Side-chain substitutions in a nanobody designed against a HypC-family chaperone

The target was a hydrogenase formation chaperone of the HypC/HybG/HupF family: MCLAIPGKIIETFDENGLKMGKIDYSGSVSKACLAYVPEADVGQYVIVHAGFAISVLDEEEAQKSLEAWDEITDKLREEGYEVENEPLSDKKKREQDQK

The starting binder was a nanobody of 122 residues: QVQLQESGGGLVQPGGSLRLSCAASGFTIDDYSMSWVRQAPGEGREWVSSIGPNSDAAYYADSVKGRFTIARDNVKNTLYLLMDSLKSDDTAVYYCAKFDWTHDYLEITIYWGQGTQVTVSS

Predicted starting complex, target first:
């Protein structure tokens, strides 16, 4: 199952003409390019793939995604698994975790 | 060493077409997000298009949507920008860019080519 966790934009900045953001995934921070979603601003949630934000979620969509993520992680913790948040575009880590 | 070499630019009349190429070496082009970014005379850089890894979805700026197509050829390790219905506003230096986020989880390194000039003029 591929489930993306939304990241919250905590900072925006310009890098060589590309709009960039620092994205917080519940304590894990990474950078992403916001050029496809130039309307995105601090405090909003985005879905990031391979370093590139592909969509902006409104508050309702973000809440639903976070609730779905919490439900899945609660079930995994009940079965004794450890759960960590990671960006959707963390290819190396996702490949190591997939079976 | 990461290297990106753009080519295919030139002088073209309005309504014309061009295909830009970005030959990549030092990495496998299908493993990374790749982008085209342009800079018109006297302007800042403007994002044009991106394509995700593993033949993923392509994305376009509103100003080029429907006219430009980004594609890659994994055999030649080359990124393309197919430009149709060119307008004078498309006149710019076009740069190929690699987004290398897999080597620095907390920072993205962007590698840029040298650029190729596209001039749309009657």
């Amino acid at each position: 199952m591929c489930l993306a966790i939304p990241g919250k934009i905590i900072e925006t900045f310009d890098e060589n003409g590309l709009k960039m953001g620092k994205i917080d995934y519940s304590g894990s921070v990474s950078k992403a390019c916001l050029a496809y979603v130039p309307e995105a601003d601090v405090g909003q949630y985005v879905i990031v793939h391979a370093g590139f934000a592909i969509s902006v979620l409104d508050e309702e969509e973000a809440q639903k995604s976070l609730e779905a993520w919490d439900e899945i992680t609660d079930k995994l913790r009940e079965e004794g698994y450890e759960v960590e948040n990671e960006p959707l575009s963390d290819k190396k880590k996702r490949e190591q975790d997939q079976k | 060493q990461v290297q990106l070499q753009e080519s295919g630019g030139g002088l073209v009349q309005p309504g014309g077409s061009l295909r830009l190429s970005c030959a990549a070496s030092g990495f496998t082009i299908d493993d990374y997000s790749m982008s085209w970014v342009r800079q018109a005379p006297g302007e800042g850089r403007e994002w044009v298009s991106s394509i995700g890894p593993n033949s993923d979805a392509a994305y376009y700026a509103d100003s080029v949507k429907g006219r430009f197509t980004i594609a890659r050829d994994n055999v030649k390790n080359t990124l393309y920008l197919l430009m149709d219905s060119l307008k004078s506003d498309d006149t710019a230096v076009y740069y190929c860019a690699k987004f290398d986020w897999t080597h620095d989880y907390l920072e993205i390194t962007i590698y840029w080519g040298q650029g190729t000039q596209v001039t749309v003029s009657s």

Residues are numbered sequentially along each chain, without an antibody numbering scheme. The site centred on target residues H49, A50, G51, F52 and I54, together with L18 and the stretch from K31 to Y36. The binder met this largely nonpolar surface with its three CDR loops and with framework residues such as W47 and W112. All structures and binding outcomes described here were predicted by computation, and none was measured.

The first variant changed G to L at position 52, in CDR2, and the interface was predicted to become stronger. Glycine had made no lasting contact, whereas leucine lay against target H49 and F52. It probably filled empty space beside the two rings with nonpolar surface. The substitution was carried forward.

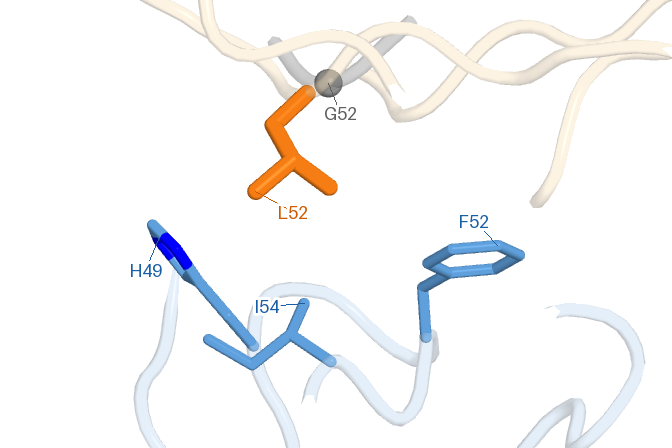
G to L at position 52, with the old residue in gray, the new side chain in orange and target H49, F52 and I54 in blue. The close-ups each come from a single predicted structure, whose polar contacts are dashed; the discussion ignores those that don't recur across predictions.

With D to R at position 31 in CDR1 and W to L at position 101 in CDR3, predicted binding strength seemed level with the best design so far. Arginine removed a negative charge near target D90 but found no steady partner. Leucine kept tryptophan's contacts with target A50 and G51 while giving up P87 and S89. Neither substitution was retained.

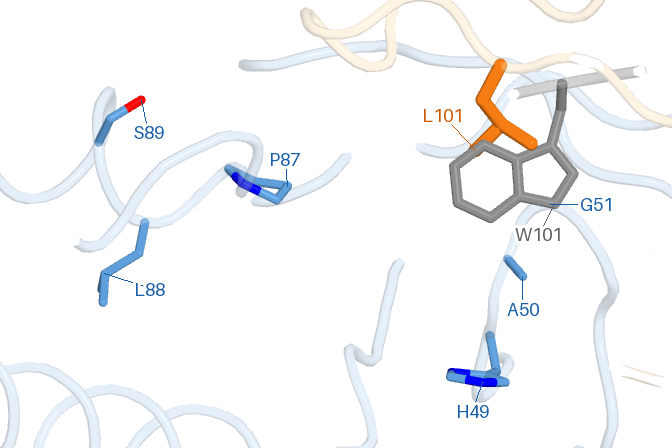
W to L at position 101, with target A50, G51, P87 and S89.

A variant combining S to W at position 50 in CDR2 with L to N at position 106 in CDR3 lost predicted affinity. Tryptophan reached target I54 as well as F52, and asparagine settled against target S30, which leucine had only grazed. However, binder W47, L52 and Y59 all lost contact with target F52. The large ring may have crowded out its neighbours, although its effect was not isolated. The pair was dropped.

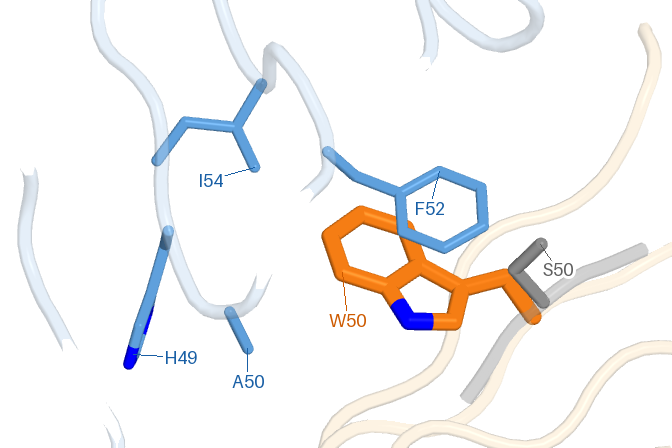
S to W at position 50, beside target H49, A50, F52 and I54.

Carrying S to R at position 33, in CDR1, the nanobody was predicted to be a far weaker binder than the best design so far. Serine had formed a hydrogen bond to the backbone of target A50. With arginine, the binder could not be placed reliably on the target, which suggested that a long, charged side chain did not fit so close to that backbone. Serine stayed.

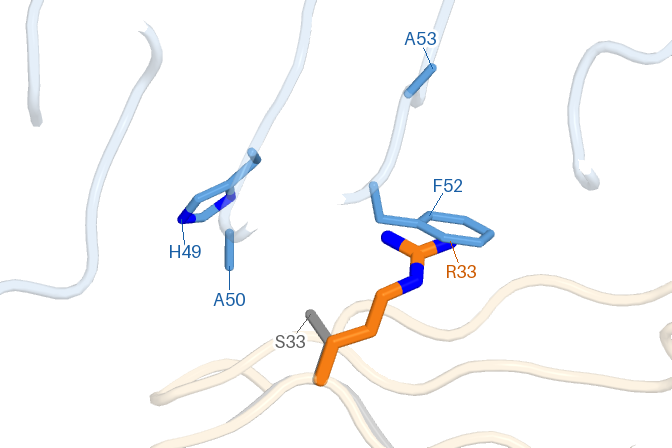
S to R at position 33, with the variant laid onto the earlier design's pose near target H49, A50 and F52.

Under Y to V at position 59 in CDR2 and W to Y at position 101, modelled binding was worse. Valine still touched target Y36 and F52 but no longer reached I54. The new tyrosine held none of tryptophan's contacts, and binder L52 came away from target F52. Because packing thinned at both positions, neither substitution could be blamed alone, and both were set aside.

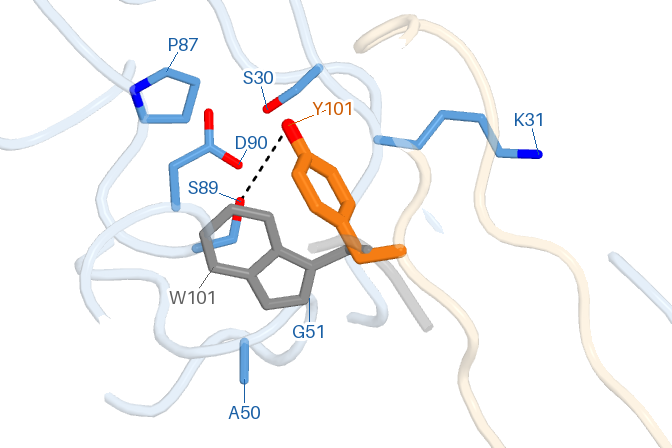
W to Y at position 101, with target A50, G51, P87 and S89.

When W to I at position 101 was made alone, the computed interface became neither stronger nor weaker. Like leucine before it, isoleucine covered target A50 and G51 without extending to P87 and S89. The outer contacts of the large ring therefore appeared to add little. The design kept tryptophan.

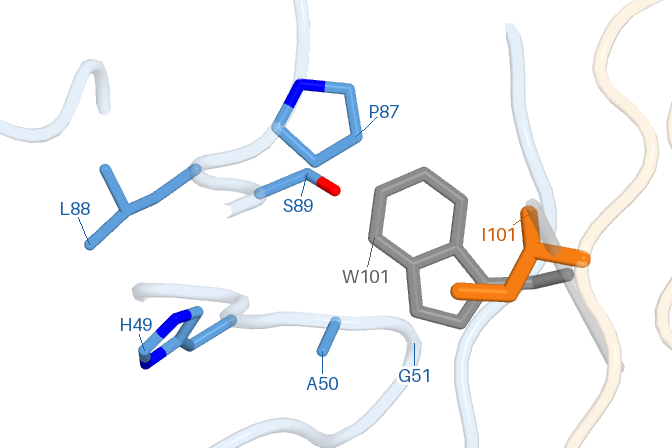
W to I at position 101, near target A50, G51, P87 and S89.

For T to D at position 28, in CDR1, predicted binding strength seemed to match the best design so far. Neither side chain engaged the target consistently, so the added charge presumably had little to act on. The substitution was not adopted.

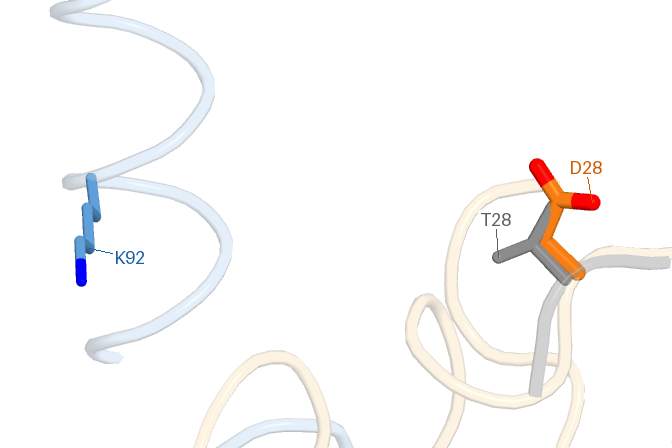
T to D at position 28, shown with target K92.

The variant with L to I at position 52 and F to A at position 99, in CDR3, suffered a large loss of predicted affinity. Leucine had touched target H49 and F52, and phenylalanine had sat among target L18, C33 and F52. No dependable bound arrangement emerged without them. Removing a ring from that hydrophobic cluster was a plausible cause, but the different branching of isoleucine might also have mattered. Both substitutions were discarded.

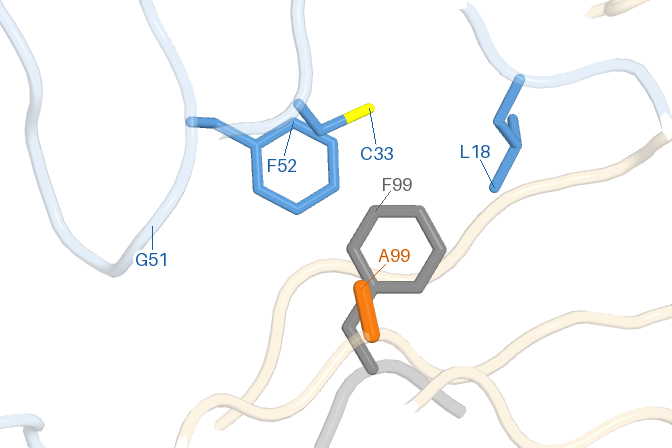
F to A at position 99, among target L18, C33, G51 and F52.

Carrying D to Y at position 31 and P to Y at position 53, in CDR2, the nanobody was expected to bind about as well as the best design so far. Binder Y31 had no stable contact, and Y53 rested on target A50 as proline had. The binder shifted, bringing its V37, L52 and I110 against target L18, A50 and E15, respectively, while its Y59 left target F52. These rearranged contacts brought no net benefit, and the pair was not kept.

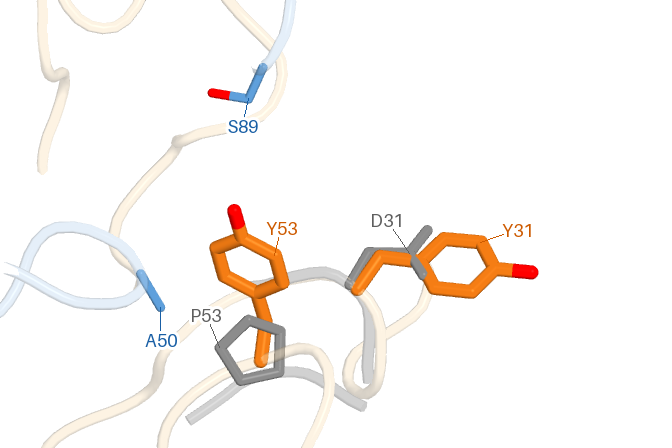
P to Y at position 53 and D to Y at position 31, with the old binder laid onto the new pose near target A50 and S89.

Under W to F at position 101 and I to L at position 108, both in CDR3, predicted binding was better. Phenylalanine retained target A50, G51 and P87 and added a backbone hydrogen bond to target D90. Leucine stayed against target K31 and G51, exchanged M20 for A32, and formed a backbone hydrogen bond to K31. Elsewhere, binder V37, L52 and I110 picked up target L18, I54 and M20, respectively. The loop may have seated more closely, though the credit could not be divided. Both substitutions were carried forward.

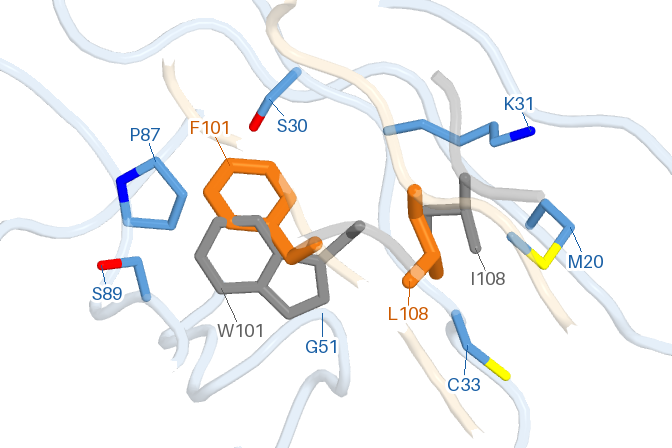
W to F at position 101 and I to L at position 108, with target M20, K31, G51 and P87.

With L to P at position 106, the modelled interface became neither stronger nor weaker. Leucine's contact with target V29 gave way to a hydrogen bond between the backbones of the proline and target K31. Binder V37 and L52 also lost target L18 and I54, respectively, so gain and loss may have cancelled. Leucine remained.

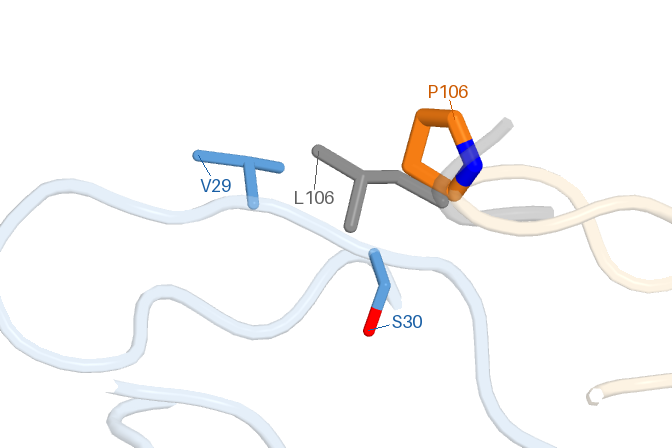
L to P at position 106, beside target V29 and S30.

For Y to E at position 32 in CDR1 together with D to Y at position 104 in CDR3, computed binding strength seemed lower than for the best design so far. Binder Y32 had leaned on target K93, and glutamate did not keep that contact despite its complementary charge. Position 104 had no steady partner before or after. The binder moved, and its L52 left target I54. The lost packing may have contributed, but the substitutions were not separated, and neither was kept.

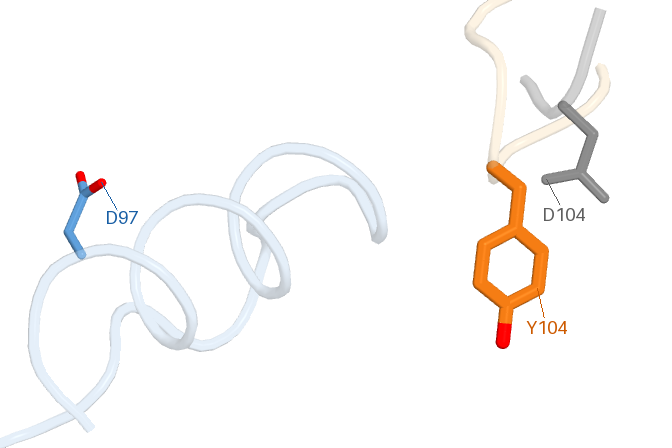
D to Y at position 104, shown with target D97.

The variant with S to V at position 33 and Y to M at position 105, in CDR3, gained predicted affinity. Valine replaced serine's hydrogen bond with nonpolar contacts to target A50 and F52, while binder V37 lost target L18 and binder L52 lost target F52. Neither residue at position 105 made a persistent contact. Valine, compact enough for a place where arginine had failed, was thus the likelier contributor, although it was not tested alone. Both substitutions were carried forward.

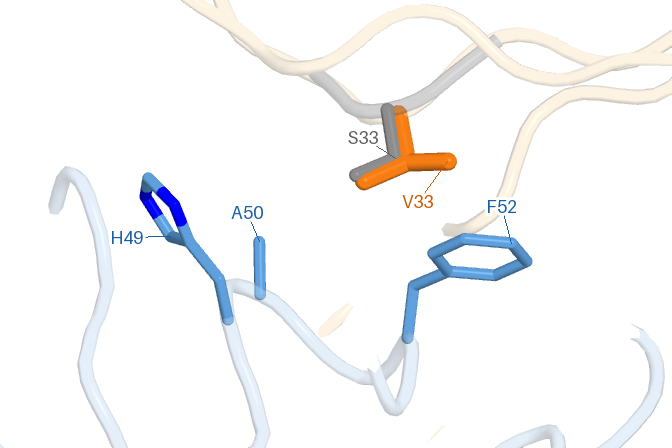
S to V at position 33, next to target H49, A50 and F52.

Carrying L to D at position 52, the nanobody was predicted to be a weaker binder than the best design so far. Leucine had covered target H49 and I54, whereas aspartate lay against target Y36 and hydrogen-bonded to it. The binder shifted so that its S50 also met Y36, but its V33 lost target A50, and its W47 and Y59 lost target F52. The new polar contact apparently could not repay the lost hydrophobic packing, and leucine was retained.

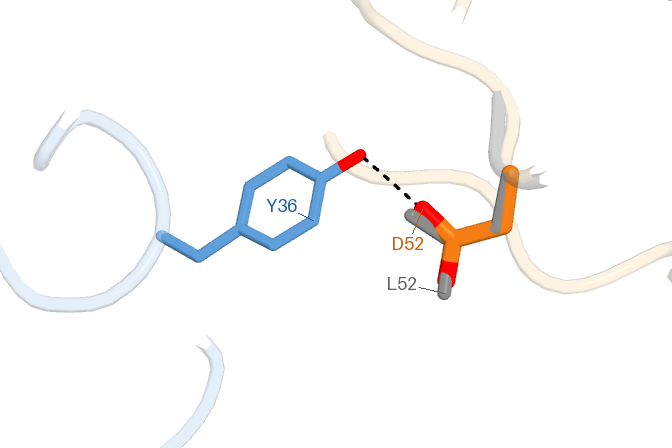
L to D at position 52, with the old binder laid onto the new pose near target Y36.

Under Y to N at position 32 and S to D at position 50, predicted binding was far worse. Tyrosine had only brushed target R94, while serine had sat directly against target F52. The variant gave no trustworthy complex from which to read new contacts. The cost of burying a carboxylate beside a phenyl ring was a reasonable explanation, though a role for asparagine could not be excluded. The pair was rejected.

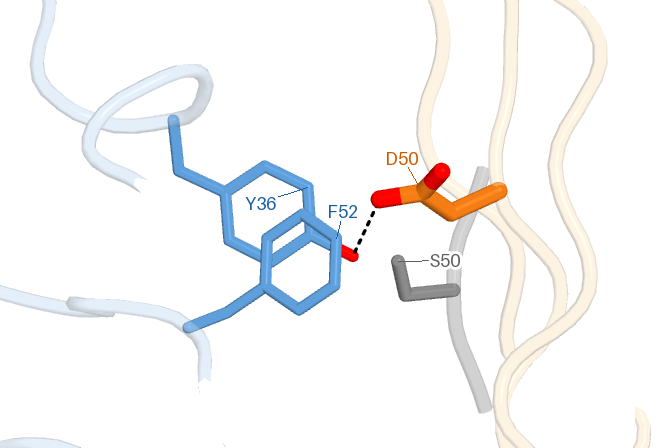
S to D at position 50, with target Y36 and F52.

With D to Q at position 31, the interface was expected to be about as strong as before. Aspartate had touched target K93 but also lay near the like charge of target D97. Glutamine engaged neither, and binder P53 gained a contact with target H49. Relief of repulsion may have offset the lost packing, or both may have been minor. Aspartate stayed.

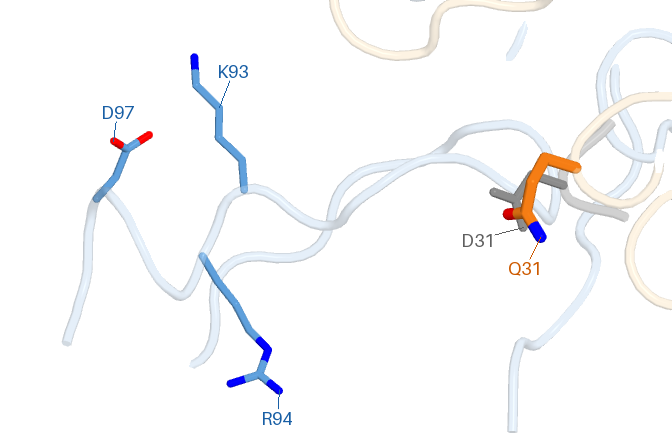
D to Q at position 31, near target K93, R94 and D97.

The variant with F to Y at position 101 kept its predicted affinity. Tyrosine preserved the contacts with target A50, G51 and P87 and added S30 and S89, but lacked the backbone hydrogen bond that phenylalanine by then made to target R94. Tyrosine was therefore tolerated here, which hinted that shortening position 59 had caused the earlier paired loss, although the surrounding sequence had since changed. Phenylalanine was retained.

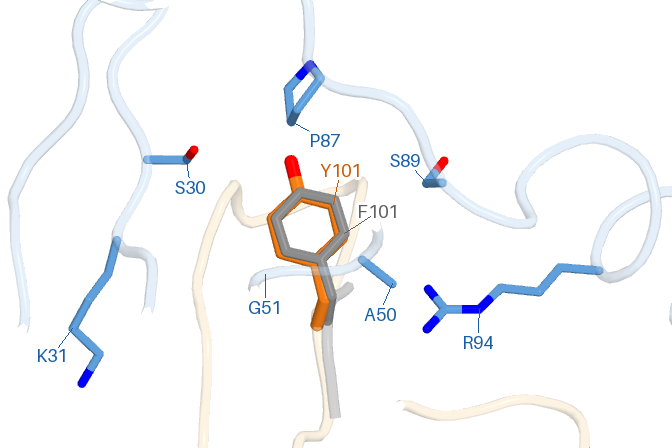
F to Y at position 101, among target S30, A50, G51, P87, S89 and R94.

The best design overall combined G to L at position 52, W to F at position 101, I to L at position 108, S to V at position 33 and Y to M at position 105. It was predicted to bind far better than the starting nanobody, with moderate confidence in the modelled interface.

Its sequence was: QVQLQESGGGLVQPGGSLRLSCAASGFTIDDYVMSWVRQAPGEGREWVSSILPNSDAAYYADSVKGRFTIARDNVKNTLYLLMDSLKSDDTAVYYCAKFDFTHDMLELTIYWGQGTQVTVSS

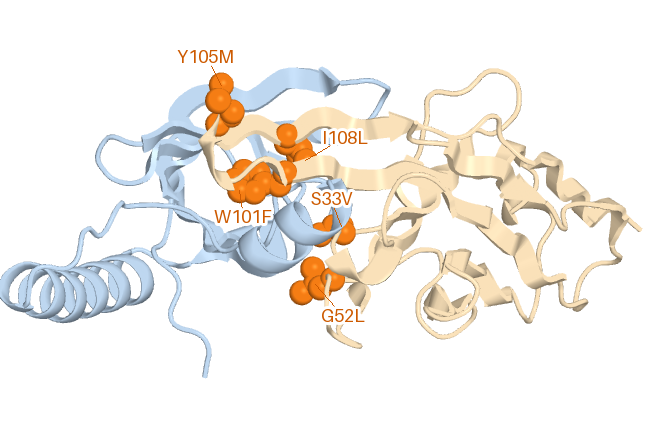
The whole final complex, with the target in pale blue, the binder in pale orange and the side chains that differ from the start as orange spheres.

Taken together, the predictions favoured a binder that enclosed target H49 to I54 with uncharged side chains of fitting size. This meant compact valine at binder position 33, small serine at 50 and leucine at 52, the only substitution whose benefit was seen in isolation. Aromatic binder residues W47, Y59 and F99 completed the packing around target F52. In CDR3, the favoured pair was F101 over target A50 and G51 and L108 against target K31, although position 101 tolerated several aliphatic and aromatic side chains. The substitutions tried at binder positions 28, 31, 53 and 106 offered no predicted advantage.

The predictions argued most directly against charge in the centre of the interface, namely arginine at binder position 33 and aspartate at 52. With the weaker evidence of paired substitutions, they also disfavoured bulk or charge at position 50 and removal of the aromatic rings at positions 32, 59 and 99.